# Edits to a minibinder against ribosomal protein uL22

The target is the bacterial large ribosomal subunit protein uL22.

Target sequence: MDSRAVTRYISQSSRKIRKTLALVKGKNVDHALNILHFSKEKAATVIEKTLRSALSNLMQGEEGQDVSADSVTIKEAFVNGGPVQKRFRARAQGRAARIRRPSSHLTIVITDGKN

Starting binder sequence: SRRRAEALVEYMLLLALGAGRRRIRRARRRARRAGIKTGRIRELRRQLRELYMEFKRRGMSDEEAARAFRRLYMSYADDIIEVVN

Predicted starting complex, target first:
């Protein structure tokens, strides 16, 4: 049984999120949650929140009520970056502060390995 | 590095127990000498205490809870060290 959670419009670059995501990809969910608490990176908080949301979604089903986090693994974890709009740079040196709006989207899929 | 893992976990356990400042300072120094940055671990004192108290709420004695706490974090120690450093 798989569960999915998505966090959209994260105000961090996809590269930064992917760096922290690599620490937990393919790991047991309980393991990932225990190590993410120790990171000072802002991305770790977003990853943890998304992972806990996926775990909560999995546990809401009848089969998920007896699932422990140590029996669940991270099946997929990836980040999509949104477009960055920079079309005012050529004319407006003073407008640089308005231009950059990162919109990263984090997807985590977890599985208990059961069909 | 079993020695680093033990230094980490002893510091975490003393924080969870609310040990005296002298004991906690000594354990922190040992962990730092082993190459472990301790700042984030100290910030998580409340969460570490809550895990210890959950073992106690399950009916564990003080000795059983400390042993369970150590076993759990010894298994994650290398990853925790990588993350905090």
């Amino acid at each position: 049984m798989d569960s999915r959670a998505v966090t959209r419009y994260i105000s961090q670059s996809s590269r930064k999120i992917r760096k922290t995501l690599a620490l937990v990809k393919g790991k047991n969910v309980d393991h990932a949650l225990n190590i993410l608490h120790f990171s000072k990176e802002k991305a770790a908080t977003v990853i943890e929140k998304t992972l806990r949301s996926a775990l909560s979604n999995l546990m809401q089903g009848e089969e998920g009520q007896d699932v422990s986090a140590d029996s669940v693994t991270i099946k997929e974890a990836f980040v999509n970056g949104g477009p960055v709009q920079k079309r005012f740079r050529a004319r407006a040196q003073g407008r640089a502060a308005r231009i950059r709006r990162p919109s990263s989207h984090l997807t985590i899929v977890i599985t208990d390995g059961k069909n | 590095s079993r020695r680093r893992a033990e230094a980490l976990v002893e510091y975490m356990l003393l924080l969870a127990l609310g040990a005296g400042r002298r004991r906690i300072r000594r354990a922190r120094r040992r962990a730092r000498r082993a190459g472990i940055k301790t700042g984030r671990i100290r910030e998580l004192r409340r969460q570490l205490r809550e895990l210890y108290m959950e073992f106690k709420r399950r009916g564990m004695s003080d000795e059983e809870a400390a042993r369970a706490f150590r076993r759990l974090y010894m298994s994650y120690a290398d990853d925790i060290i990588e993350v905090v450093n």

All structures and effects on binding are computed, and none has been tested experimentally.

## Glu82Asp

When Glu82Asp is introduced into the starting design, predicted binding holds steady. Glu82, in the binder's fourth helix, rests against target Leu23. Aspartate keeps the negative charge on a side chain one carbon shorter, but the mutant cannot be placed reliably on the target, so its contacts are unknown. The starting design remains the incumbent, the best design so far.

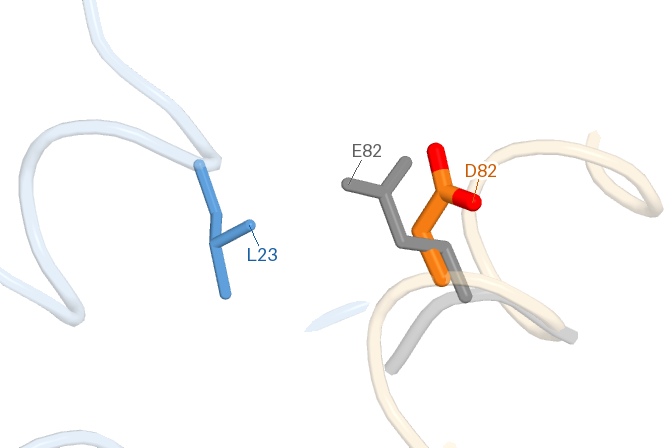
Glu82Asp beside target Leu23, with the old side chain in gray, the new one in orange and the target in blue. Dashes in these pictures mark polar contacts in a single prediction; the text counts only contacts that most of the models share.

## Tyr73Phe

Tyr73Phe, placed in the incumbent, appears unfavorable to predicted binding. Binder Tyr73, also in helix 4, lies against the ring of target Phe38. Phenylalanine lacks only the hydroxyl, which suggests that this group matters, although the starting contacts do not show why and the mutant's position on the target is uncertain. Tyrosine stays.

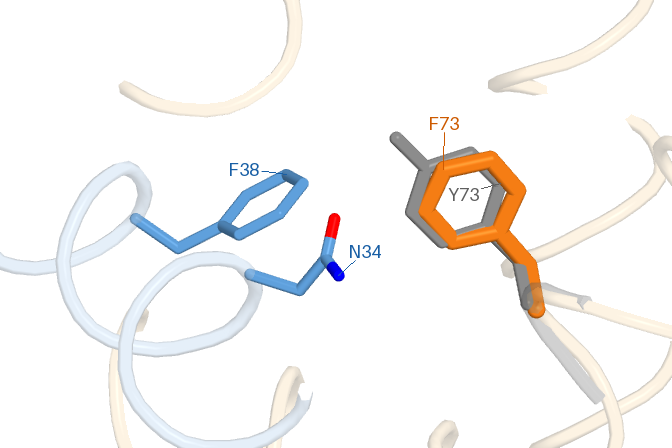
Tyr73Phe overlaid on the starting design's pose, with target Asn34 and Phe38.

## Tyr73Gln

With Tyr73Gln, the design is predicted to be a poorer binder than the incumbent. Glutamine can form hydrogen bonds but gives up the aromatic side chain that meets target Phe38. No dependable model of the complex emerges, so lost packing is only a plausible explanation. The edit is dropped.

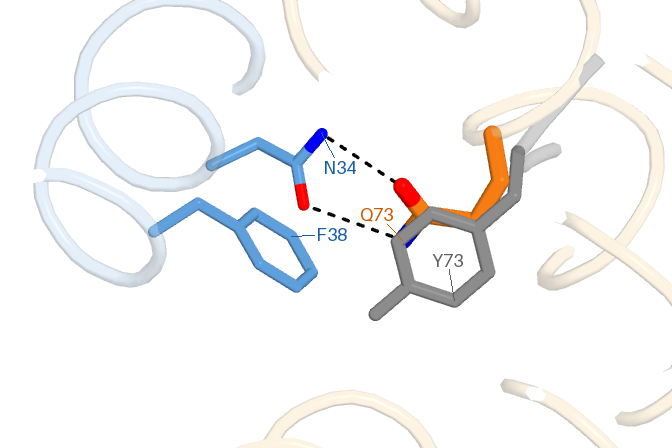
Tyr73Gln with target Asn34 and Phe38.

## Arg40Glu

When Arg40Glu enters the incumbent, modeled binding declines. Arg40, in binder helix 3, donates a hydrogen bond to the backbone of target His37 and lies against target Phe38 and Lys40. Glutamate is shorter, oppositely charged and unable to donate that bond. This may account for the decline, though the mutant's placement is unresolved. Arginine is retained.

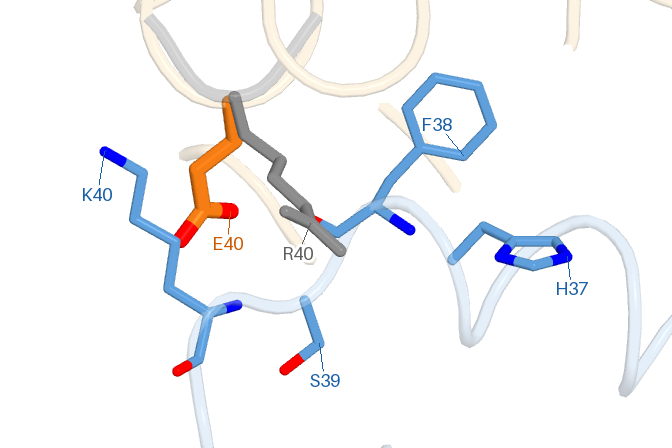
Arg40Glu overlaid on the starting design's pose, with target His37, Phe38, Ser39 and Lys40.

## Leu72Lys

In the incumbent, Leu72Lys appears highly favorable to predicted binding. Leu72 in binder helix 4 has no lasting contact with the target, whereas lysine forms a salt bridge with target Asp30. The neighboring binder Tyr73 also changes partners, leaving target Phe38 to pack against target Asn34 and form a hydrogen bond with it.

A long side chain with a positive tip suits the acidic Asp30, and the large gain probably reflects both this pairing and the new role of the tyrosine. The mutant becomes the incumbent.

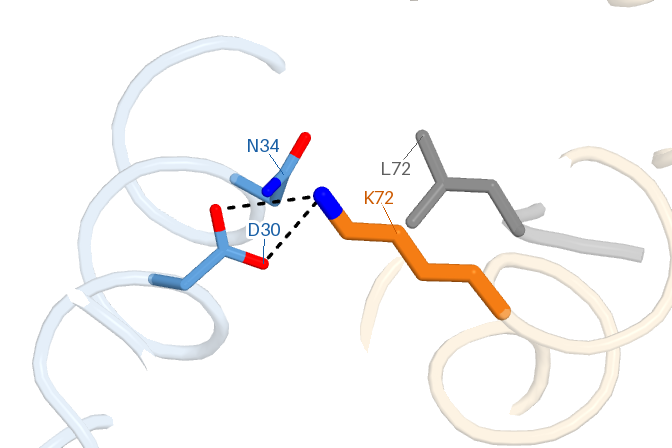
Leu72Lys with target Asp30 and Asn34.

## Tyr76Phe

The Tyr76Phe mutant is expected to bind less well than the incumbent. Binder Tyr76, one helical turn from Lys72, packs against target Asp30, His31 and Asn34, and forms hydrogen bonds with Asp30 and the backbone of His31. Phenylalanine still meets His31 and Asn34 but loses the hydrogen bonds and the contact with Asp30. The hydroxyl thus seems to secure the ring on this polar patch, and Tyr76 is kept.

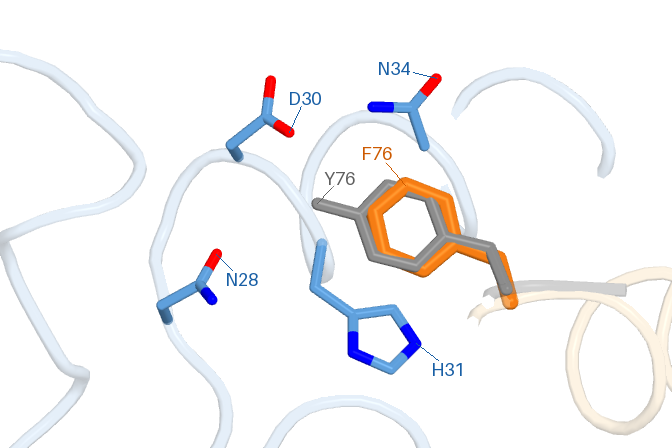
Tyr76Phe with target Asn28, Asp30, His31 and Asn34.

## Lys72His

When Lys72His is made in the incumbent, computed binding falls sharply. The salt bridge with target Asp30 disappears, and histidine only grazes target Asn34. Binder Tyr73 leaves Asn34 and returns to target Phe38. A new hydrogen bond from binder Tyr76 to Asn34, and packing of binder Glu82 against target Leu23, do not compensate. Histidine is shorter than lysine and mostly neutral, so, like the original leucine, it probably offers Asp30 no suitable partner. Lys72 stays.

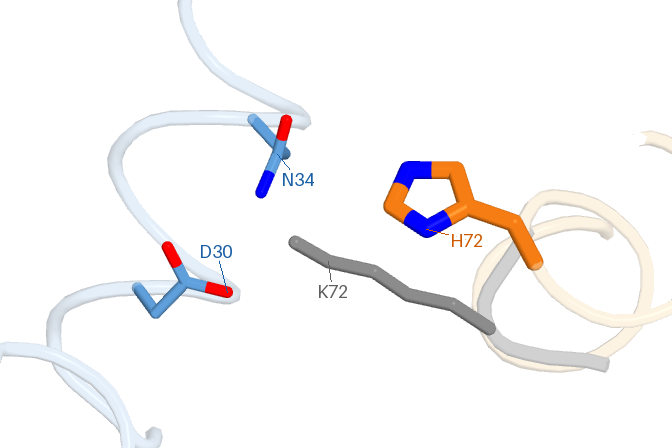
Lys72His with target Asp30 and Asn34.

## Ile41Leu

Ile41Leu seems inconsequential for the incumbent's predicted binding. Either isomer at this helix 3 position packs against target Phe38, suggesting that the contact tolerates a change in branching. Binder Arg40 gains hydrogen bonds to the backbone of target Phe38 and Ser39, and binder Leu48 reaches Phe38, but these additions bring no evident advantage. The incumbent keeps isoleucine.

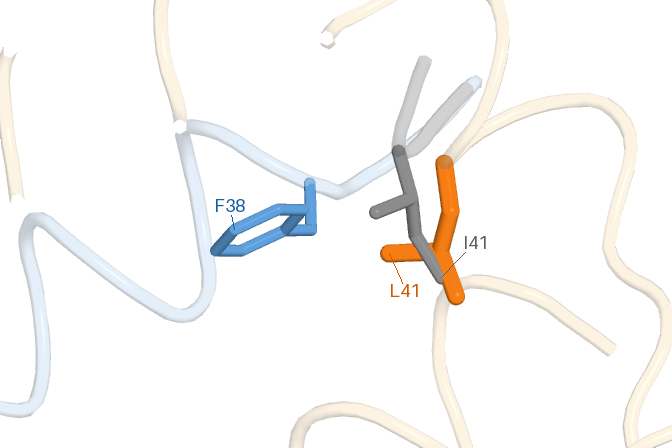
Ile41Leu with target Phe38.

## Ile80Trp

Ile80Trp is predicted to give a far poorer binder than the incumbent. Ile80 in helix 4 is one of the hydrophobic binder residues gathered around target Phe38, along with Met12, Ile41, Leu44, Val83 and Val84. The much larger tryptophan may crowd this cluster, although the mutant yields no trustworthy bound arrangement in which to check. The edit is discarded.

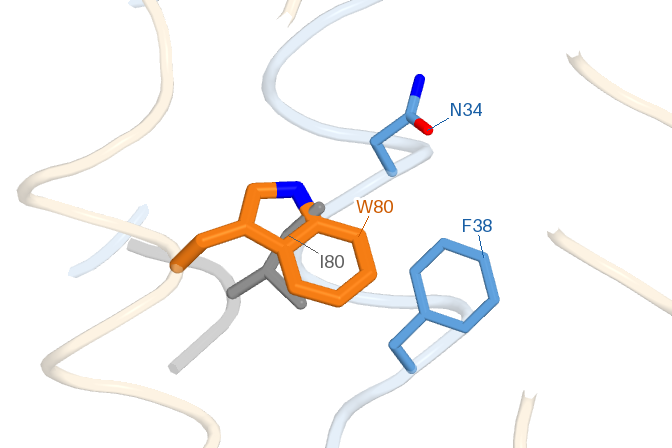
Ile80Trp with target Asn34 and Phe38.

## Tyr73Leu

When Tyr73Leu is introduced, predicted binding drops far below that of the incumbent. With Lys72 present, binder Tyr73 packs against target Asn34 and forms a hydrogen bond with it. Leucine has neither the ring's reach nor a hydroxyl, so it presumably cannot fill that role. How this mutant would sit on the target is unclear, and tyrosine remains.

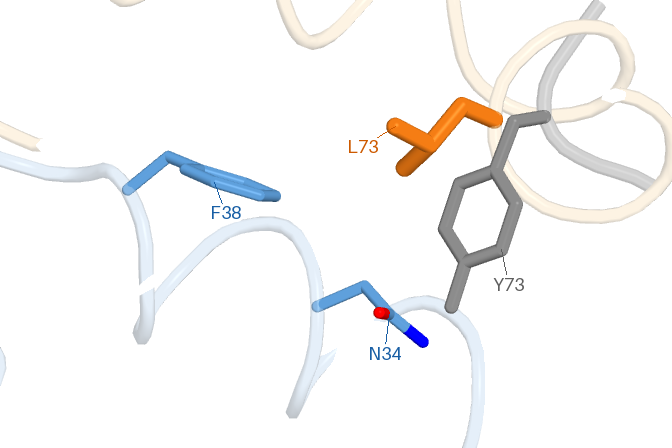
Tyr73Leu with target Asn34 and Phe38.

## Asp79Met

Placed in the incumbent, Asp79Met appears strongly unfavorable to modeled binding. Asp79 in binder helix 4 forms a hydrogen bond with target His31 and touches target Ile35. Methionine lies across target His31, Asn34 and Ile35 but loses that bond. Meanwhile, binder Arg40 gains a hydrogen bond to the backbone of target Ser39 and stops packing against target Phe38. Broader nonpolar contact seems a poor substitute for the carboxylate, and Asp79 is retained.

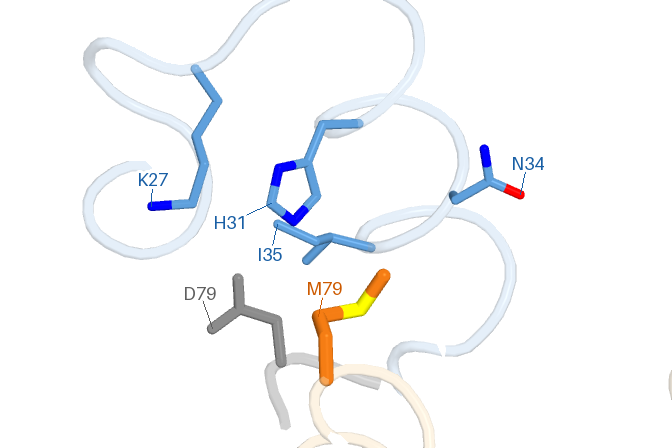
Asp79Met with target Lys27, His31, Asn34 and Ile35.

## Arg40Gln

With Arg40Gln, the design is expected to bind more weakly than the incumbent. Glutamine keeps the contact with target Lys40 but loses the packing against target Phe38 and the hydrogen bond to the backbone of target His37. Binder Leu48 now meets Phe38 without making up the difference. Together with the glutamate mutant, this suggests that the position benefits from arginine's length and hydrogen-bonding tip. Arg40 stays.

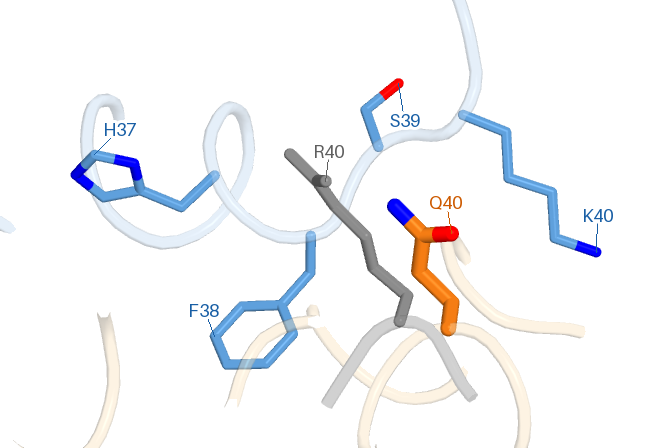
Arg40Gln with target His37, Phe38, Ser39 and Lys40.

## Gln47Trp

When Gln47Trp is added to the incumbent, predicted binding improves. Gln47 in binder helix 3 forms a hydrogen bond with target His37. Tryptophan gives this up and packs against target Asn34, His37 and Phe38, while binder Arg40 gains a hydrogen bond to the backbone of Phe38. The broad indole ring plausibly covers this face of the target helix well enough to outweigh the lost polar contact. This mutant, carrying both Trp47 and Lys72, becomes the incumbent.

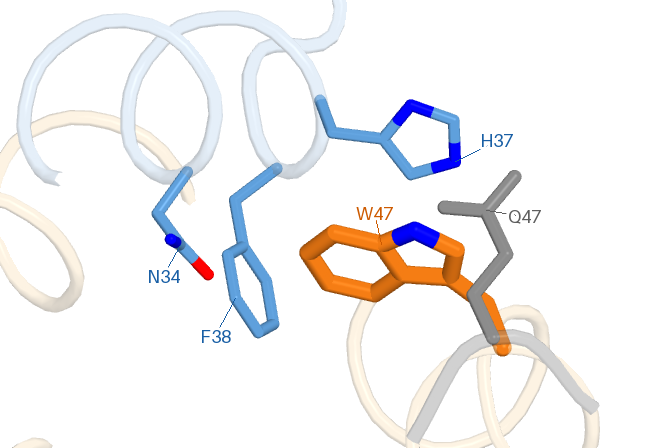
Gln47Trp with target Asn34, His37 and Phe38.

## Glu82Lys

Glu82Lys appears to make little difference to the incumbent's computed binding. Binder Glu82 now only brushes target Leu23, and lysine finds no consistent partner on the target. Tolerance of a charge reversal fits a position at the margin of the interface. The edit is not carried forward.

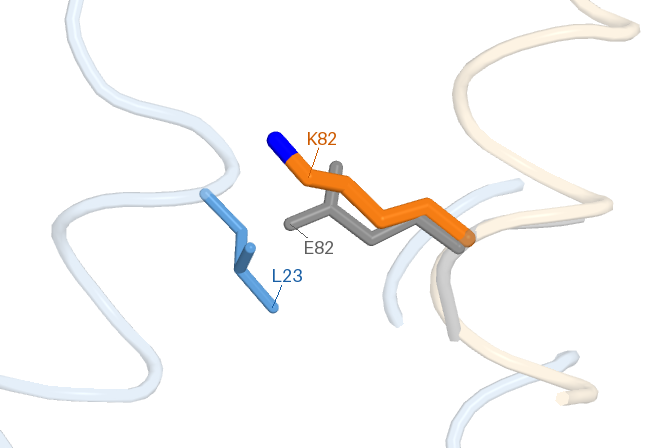
Glu82Lys with target Leu23.

## Asp79Leu

The Asp79Leu mutant is predicted to be a weaker binder than the incumbent. In the incumbent, binder Asp79 forms a salt bridge with target Lys27, besides its hydrogen bond with target His31 and its packing against target Ile35. Leucine preserves only the Ile35 contact. As with methionine, the likely cost is the loss of polar pairing that a hydrophobic side chain cannot supply. Aspartate is kept.

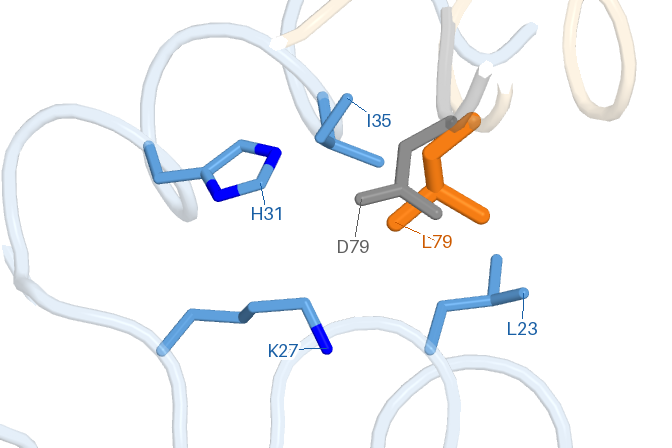
Asp79Leu with target Leu23, Lys27, His31 and Ile35.

## Glu82Val

When Glu82Val is introduced into the incumbent, modeled binding stays about level. The faint contact between binder Glu82 and target Leu23 gives way to no stable contact, even though valine is hydrophobic. With aspartate, lysine and valine all tolerated, this position seems to contribute little. The incumbent is unchanged.

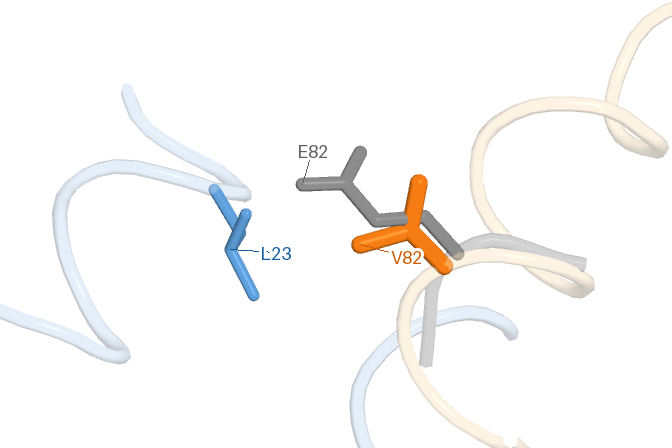
Glu82Val with target Leu23.

## Tyr73Phe alongside Trp47 and Lys72

Tyr73Phe, placed in the present incumbent, seems unfavorable to predicted binding. Binder Tyr73 packs against target Asn34 and forms a hydrogen bond with it, whereas phenylalanine settles against target Phe38. Binder Arg40 also loses its hydrogen bond to the Phe38 backbone, and binder Tyr76 its packing against target Asp30. The hydroxyl probably holds the ring at Asn34 here, though that does not explain the same preference in the starting design, which lacks this bond. Tyrosine is retained.

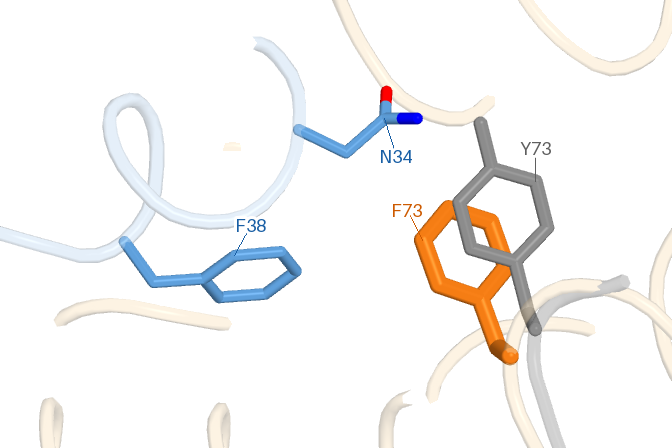
Tyr73Phe with target Asn34 and Phe38.

## The design with Gln47Trp and Leu72Lys

The best design overall carries Gln47Trp and Leu72Lys. It is predicted to bind far better than the starting design, and its interface is modeled with confidence.

Final binder sequence: SRRRAEALVEYMLLLALGAGRRRIRRARRRARRAGIKTGRIRELRRWLRELYMEFKRRGMSDEEAARAFRRKYMSYADDIIEVVN

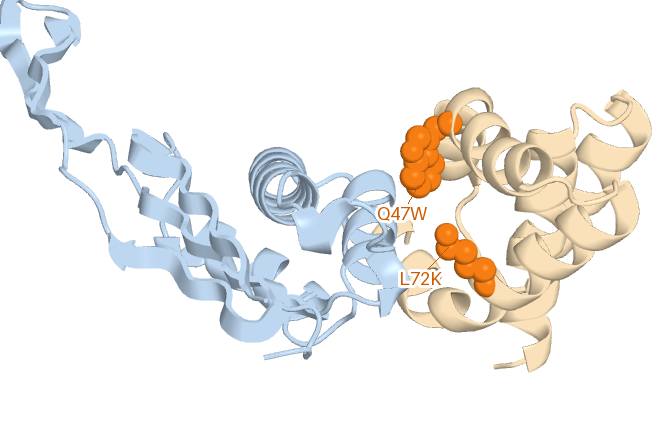
The whole final complex, with the target in pale blue, the binder in pale orange, and binder Trp47 and Lys72 as orange spheres.

## What the predictions favor against uL22

The predictions favor hydrophobic enclosure of target Phe38, supplied by binder Met12, Ile41, Leu44, Ile80, Val83 and Val84. Leucine serves about as well as isoleucine at binder position 41. Next to this cluster, tryptophan at position 47 covers target Asn34, His37 and Phe38, and arginine at position 40 reaches the target backbone at His37 and Phe38.

Along binder helix 4, they favor matched polar partners: lysine at 72 for target Asp30, tyrosine at 73 for target Asn34, tyrosine at 76 for target Asp30 and His31, and aspartate at 79 for target Lys27 and His31. Binder position 82 shows no preference among the residues tried.

By the same predictions, the binder edits to avoid are removing the hydroxyl or ring at 73, removing the hydroxyl at 76, giving up the positive charge at 72, shortening the side chain at 40, making 79 hydrophobic, and placing a residue as bulky as tryptophan at 80.